# Changing a minibinder against a phage tail protein

The target is a phage tail protein from Pseudomonadota, possibly a single domain of it.

Target sequence: MDLDFVIGRLKAATTGFKAIGGAADMDAALAGAVTVPSAFVIPLADQASEQAHTGTYDETDLNEFGVVLAVSNLRDTRGAAALATLAPIRAQVRGALAGWVPDEDTGEPVTKVRGQLLRFDGDGRLWWIDRFVWKSFYRSNP

Starting binder: SASSASLIKLHIEIIKNITKYNLTEEKIKKGDKKALKIFKKRAREKAKKYSKEVLEDLLKGLQYDPKLNRRFAKLALKFKQ

Here is the predicted structure of the unmutated complex.
Amino acid sequence: MDLDFVIGRLKAATTGFKAIGGAADMDAALAGAVTVPSAFVIPLADQASEQAHTGTYDETDLNEFGVVLAVSNLRDTRGAAALATLAPIRAQVRGALAGWVPDEDTGEPVTKVRGQLLRFDGDGRLWWIDRFVWKSFYRSNP
Amino acid sequence: SASSASLIKLHIEIIKNITKYNLTEEKIKKGDKKALKIFKKRAREKAKKYSKEVLEDLLKGLQYDPKLNRRFAKLALKFKQ
Repeated sequence: MDLDFVIGRLKAATTGFKAIGGAADMDAALAGAVTVPSAFVIPLADQASEQAHTGTYDETDLNEFGVVLAVSNLRDTRGAAALATLAPIRAQVRGALAGWVPDEDTGEPVTKVRGQLLRFDGDGRLWWIDRFVWKSFYRSNP
Repeated sequence: SASSASLIKLHIEIIKNITKYNLTEEKIKKGDKKALKIFKKRAREKAKKYSKEVLEDLLKGLQYDPKLNRRFAKLALKFKQ
């Protein structure tokens, strides 16, 4: 699953992120020092929902991806301040992606599924994921 | 205690497995044989890949996750014995 189009959209439609990247960028950040706030676009699943009829192959792919958010949590052992800091950042990502139509020819919008906490502790970071789905179409015709 | 990197990676892997195989609380509670076989297989794989400490620490952080995510982590921890 190629998610460069989502990364590009976030770069164009959001502000205030010190880093916006993909799965490789998140792996590098986890191996070293993560800068905050950061957003990482990662694949979660793809599923074919439709099969081709005789002589053609048509596929509707339901692509699920996540936007992983890392934010500072320096003073708040219970997470309330970090969640308040996270709220406007999550709103920007939702505003950039929910309802956005990446391919005008198909008209299929990106839709939000849910958000959930990945990690919170007293080490100065909160990690969150917001999950989105986008339907794409594939046709193979001999 | 386990590193944040390992915990974040494991958490995302649980989300991926549940999403990829369309596993639901309903399927697991009803005892759907195909869903249970996949659920157990994937939980056993995580038990092999991650330490007991990582699994225990992750379970503490799943308190706000869907129940199925918690059930997955509990099962993986069980396979650690």

None of these binders has been made or tested, so all structures and binding effects are predictions.

## K16L

Q: Binder K16, in helix 1, rests against target L44. Does K16L leave predicted binding increased, decreased or unchanged?

A: Decreased, so the starting design remains the incumbent. Leucine still meets L44, and the contacts do not explain the loss.

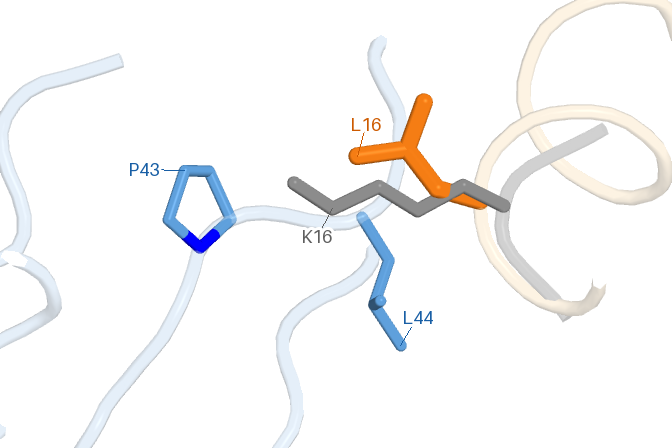
K16L beside target P43 and L44, with the old side chain gray, the new one orange and target residues blue. In every panel, a dashed line is a polar contact in that particular model; some don't hold up in repeat predictions, and the text doesn't count them.

## I8S

Q: Binder I8, in helix 1, nestles against target L30, R119 and W127. Is I8S predicted to outperform the incumbent?

A: No, it falls far short. No reliable binding pose emerges, probably because small, polar serine cannot fill this largely hydrophobic patch.

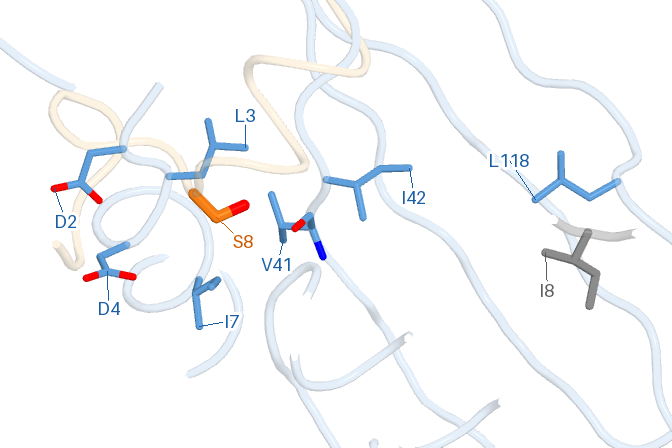
I8S superimposed on the earlier pose, with target residues including V41, I42 and L118.

## D57E and G61Y

Q: Binder D57 and G61, in helix 4, make no stable target contact. Does predicted binding get worse or better with D57E and G61Y?

A: Better, most likely, and both changes enter the incumbent. E57 grazes target R119, while Y61 lies against R119 and F120 and hydrogen-bonds to the F120 backbone. Recruiting another helix plausibly helps, though neither change is tried alone.

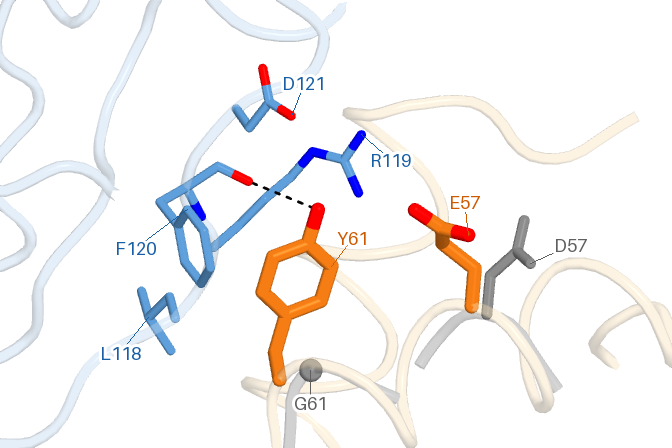
D57E and G61Y near target L118, R119, F120 and D121.

## P66D and L75E

Q: Binder loop residue P66 touches target R114, while L75 in helix 5 has no lasting target partner. Is the binder improved by P66D and L75E?

A: It appears not; predicted binding is about the same, and neither is kept. D66 forms a salt bridge with R114, perhaps an even trade for the proline contact, and E75 stays unengaged.

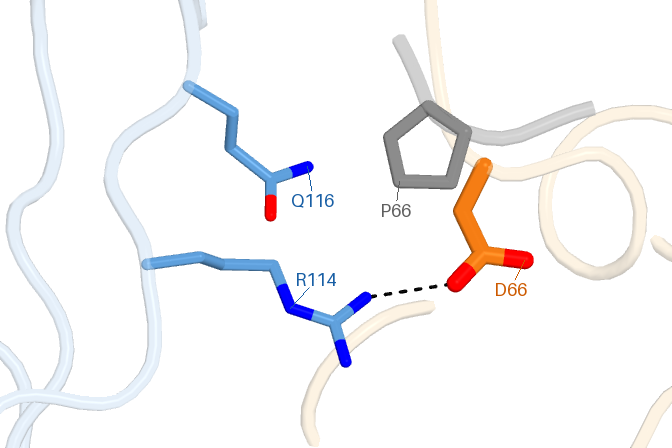
P66D near target R114 and Q116.

## H11F

Q: Binder H11, in helix 1, leans on target L118 and hydrogen-bonds to its backbone. If we introduce H11F, should we expect improvement?

A: No, expect a steep decline. Phenylalanine still touches L118, but its ring cannot make the hydrogen bond, a likely cause. Binder Y61 also loses its bond to target F120, and P66 its contact with target R114.

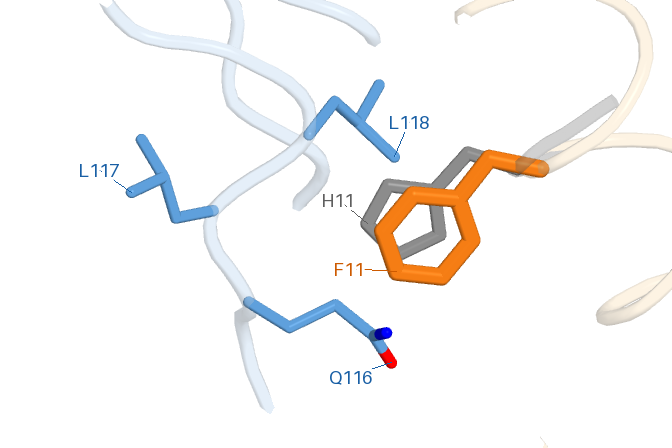
H11F beside target Q116, L117 and L118.

## L7D

Q: Binder L7, in helix 1, lies against target R119. How would you classify predicted binding after L7D?

A: Greatly decreased, with no dependable pose. Although aspartate could pair with arginine, this position seems to need nonpolar contact with the hydrocarbon stem of R119.

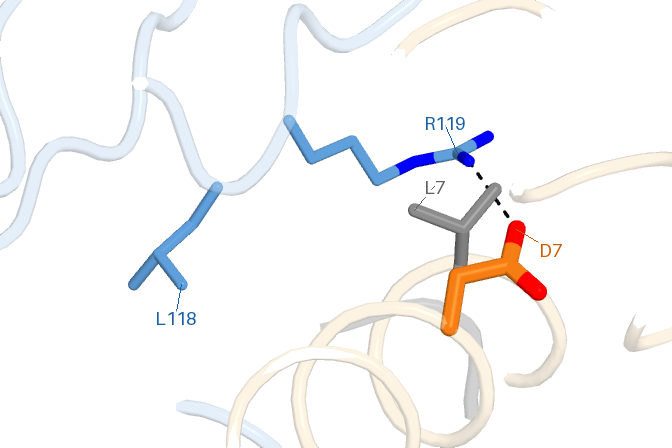
L7D near target L118 and R119.

## H11V and P66T

Q: Binder H11 bonds to the target's L118 backbone, and P66 meets target R114. Is it correct that H11V with P66T outperforms the incumbent?

A: No, it is predicted to do much worse. V11 touches L118 without the hydrogen bond, and T66 only skims R114. The result echoes H11F, though P66T may contribute.

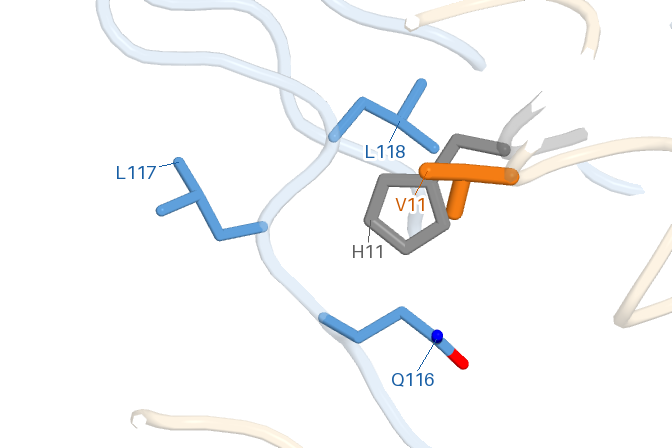
H11V beside target Q116, L117 and L118.

## K20E

Q: Binder K20, in helix 1, brushes target A45 and Q47. Can you tell me whether K20E makes predicted binding worse or better?

A: Most likely neither, and the incumbent stands. Glutamate lightly touches the same residues and target L44, so the position may be too peripheral for charge to matter.

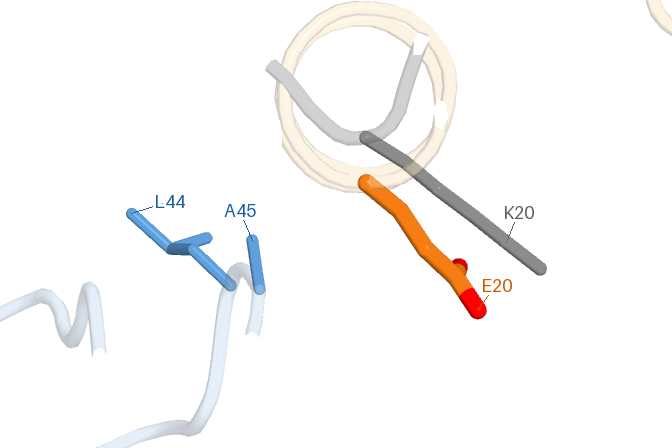
K20E near target L44 and A45.

## I8T and H11R

Q: Binder I8 contacts target L30, R119 and W127, and H11 bonds to target L118. Do I8T and H11R improve the binder?

A: It appears not; modelled binding worsens sharply. The variant finds no convincing pose. Threonine offers less hydrophobic surface and arginine may fit poorly in histidine's place, but their effects cannot be separated.

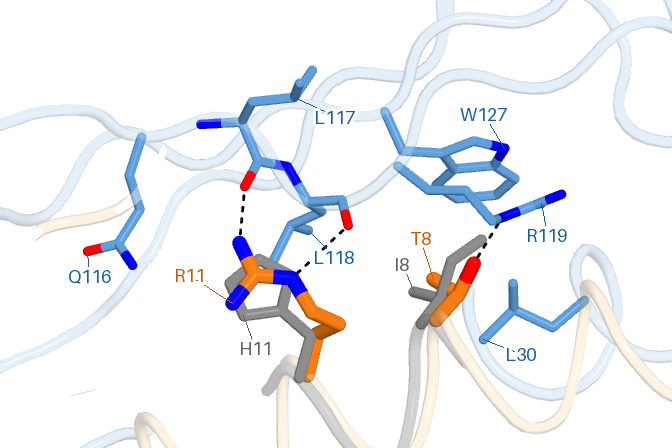
I8T and H11R with target residues including L30, L118, R119 and W127.

## Y61M

Q: Binder Y61 covers target R119 and F120 and bonds to the F120 backbone. Should we expect Y61M to help?

A: No, expect no meaningful change, so tyrosine stays. Methionine settles against target L118 and R119, while the binder's D65 and P66 lose their respective links to target Q116 and R114. Side-chain bulk here may matter more than the F120 hydrogen bond.

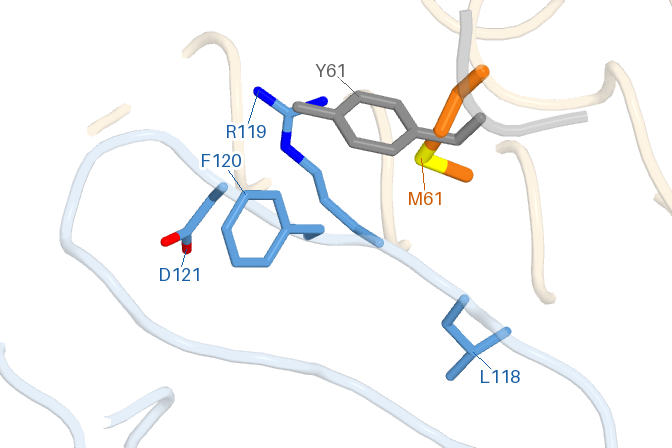
Y61M near target L118, R119, F120 and D121.

## A5E and P66A

Q: Binder A5, in helix 1, touches target L30, and P66 touches target R114. With A5E and P66A, is predicted binding increased, decreased or unchanged?

A: Decreased. E5 still meets L30, A66 only grazes target Q116, and binder D65 loses its hydrogen bond to Q116. A charge beside leucine or a looser loop could be responsible.

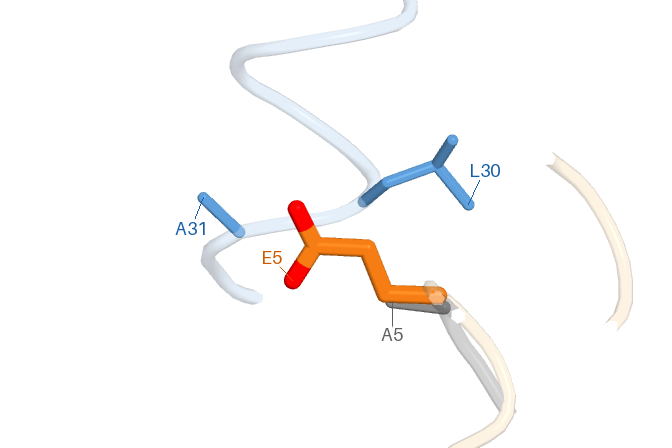
A5E beside target L30 and A31.

## L7V

Q: Binder L7 rests on target R119. Is it fair to say that L7V outperforms the incumbent?

A: Yes, it is predicted to, and V7 joins E57 and Y61 in the incumbent. Valine keeps the R119 contact, and binder E57 now presses against that arginine too. Unlike aspartate, valine stays nonpolar, and being smaller than leucine may let R119 settle nearer helix 4.

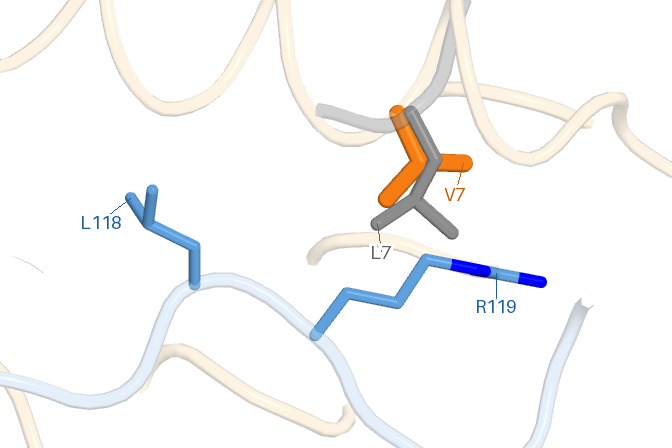
L7V near target L118 and R119.

## D65E and P66M

Q: In the binder's loop, D65 hydrogen-bonds to target Q116, and P66 meets target R114. Is predicted binding worse or better with D65E and P66M?

A: Worse, most likely. E65 loses the bond and just reaches R114, while M66 lies against Q116. The longer side chains appear to fit this surface less well.

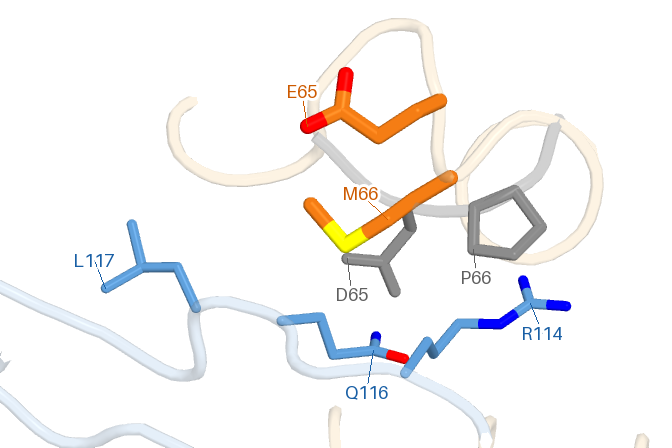
D65E and P66M near target R114, Q116 and L117.

## K16W and D65Q

Q: Binder K16 touches target L44, and D65 bonds to target Q116. Is the binder improved by K16W and D65Q?

A: It appears not; predicted binding is far weaker. W16 keeps the L44 contact, but Q65 has no stable hold on the target. Both may cost something, since replacing K16 alone with leucine also hurts.

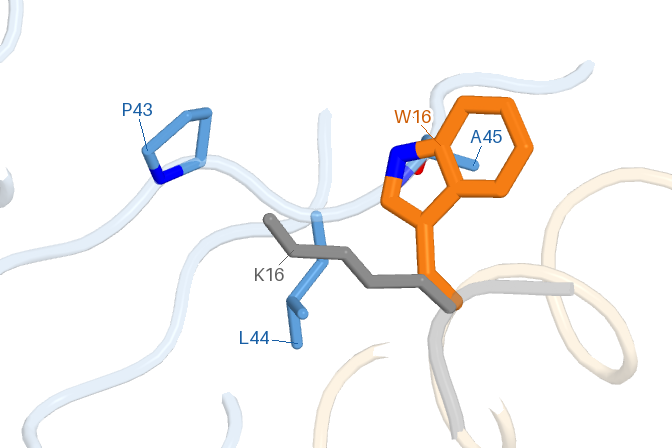
K16W beside target P43, L44 and A45.

## N22P and P66D

Q: Binder loop residue N22 has no lasting target contact, and P66 meets target R114. If we introduce N22P and P66D, should we expect improvement?

A: No, expect a decline. Binder D66 and E25 form salt bridges with R114, and H11 gains a bond to target Q116. However, binder T19 loses its contacts with target A45 and E64 and its hydrogen bond to R131. Since P66D is tolerated alongside L75E, suspicion falls on proline distorting the end of helix 1.

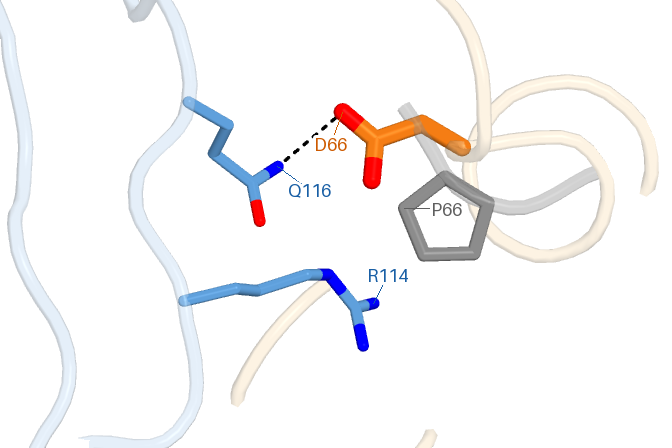
P66D beside target R114 and Q116.

## N22P and D65E

Q: Binder N22 has no steady target partner, while D65 bonds to target Q116. How would you classify predicted binding after N22P and D65E?

A: Decreased. E65 touches Q116 and keeps the bond, yet binder T19 again loses target A45, E64 and R131. That shared loss points to N22P, although it is never tried alone.

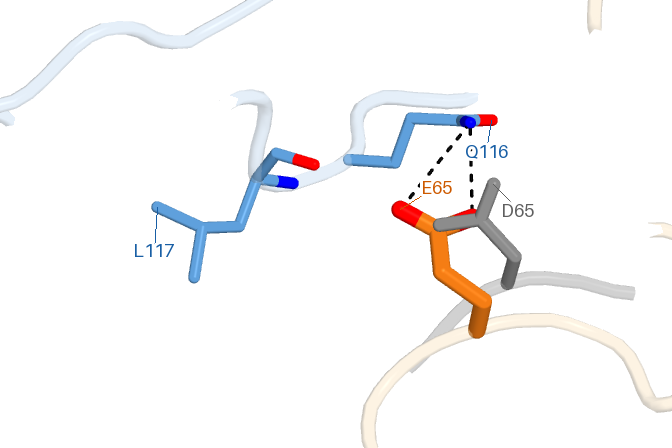
D65E near target Q116 and L117.

## K16Y and Y64W

Q: Binder K16 contacts target L44, and Y64 in helix 4 makes no consistent target contact. Does K16Y with Y64W outperform the incumbent?

A: No, it is predicted to underperform. Y16 retains L44 and W64 gains target L117, so the contacts offer no explanation. Every variant that removes K16 fares worse, hinting that its charge or flexibility matters.

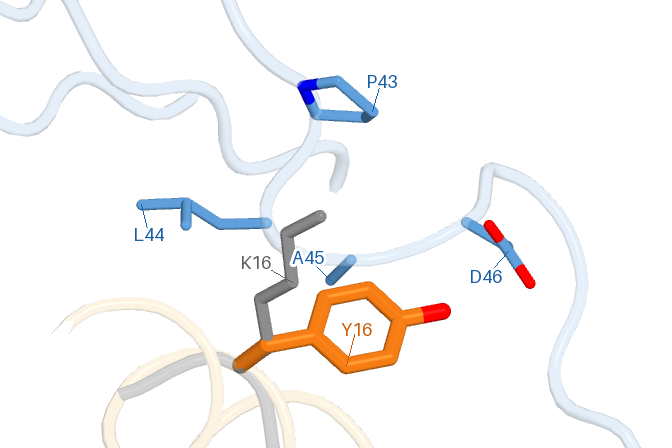
K16Y beside target P43, L44, A45 and D46.

## D65L and P66E

Q: Binder D65 bonds to target Q116, and P66 rests on target R114. Does predicted binding get worse or better with D65L and P66E?

A: Much worse, most likely, and no trustworthy pose emerges. Leucine's side chain cannot hydrogen-bond to Q116, and losing proline may loosen the loop, but their shares are unknown.

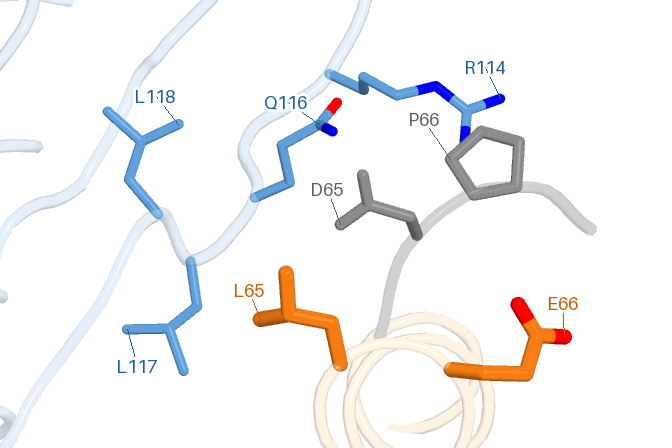
D65L and P66E superimposed on the earlier pose, with target R114, Q116, L117 and L118.

## What this target wants

The best design carries L7V, D57E and G61Y, and is predicted to bind far better than the start, with a confidently modelled interface.

Final binder: SASSASVIKLHIEIIKNITKYNLTEEKIKKGDKKALKIFKKRAREKAKKYSKEVLEELLKYLQYDPKLNRRFAKLALKFKQ

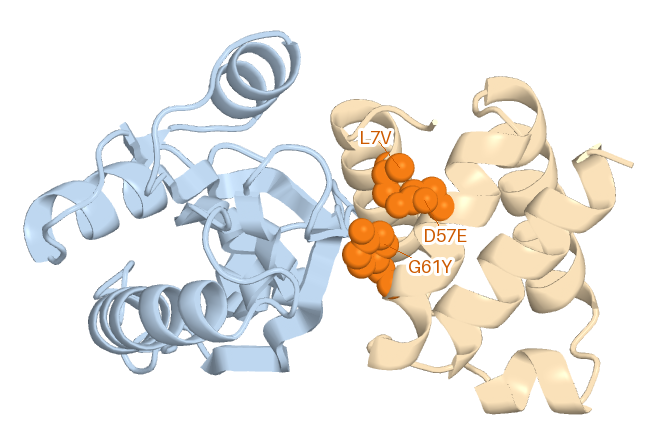
The final complex, with the target pale blue, the binder pale orange and side chains that differ from the start as orange spheres.

The predictions favor a largely hydrophobic face on binder helix 1. I8 covers target L30, R119 and W127. Binder I12 and I15, never varied, extend that face across target M26, I42, L44 and L118. Alongside them, binder H11 hydrogen-bonds to the target's L118 backbone and T19 to target R131, while lysine remains the preferred residue at binder position 16.

They also favor surrounding target R119. In the final model the binder offers it a hydrogen bond from S4, a compact nonpolar V7, a salt bridge from E57 and a large side chain at 61, where tyrosine and methionine do about equally well. In the binder's loop, D65 and P66 suit target Q116 and R114, though aspartate at 66 seems tolerable.

The predictions disfavor aspartate at binder position 7, small polar residues at 8, replacing H11 and hydrophobic residues at 16. Paired changes also caution against proline at 22 and replacing D65. New contacts alone do not ensure better predicted binding, especially when existing ones are lost elsewhere.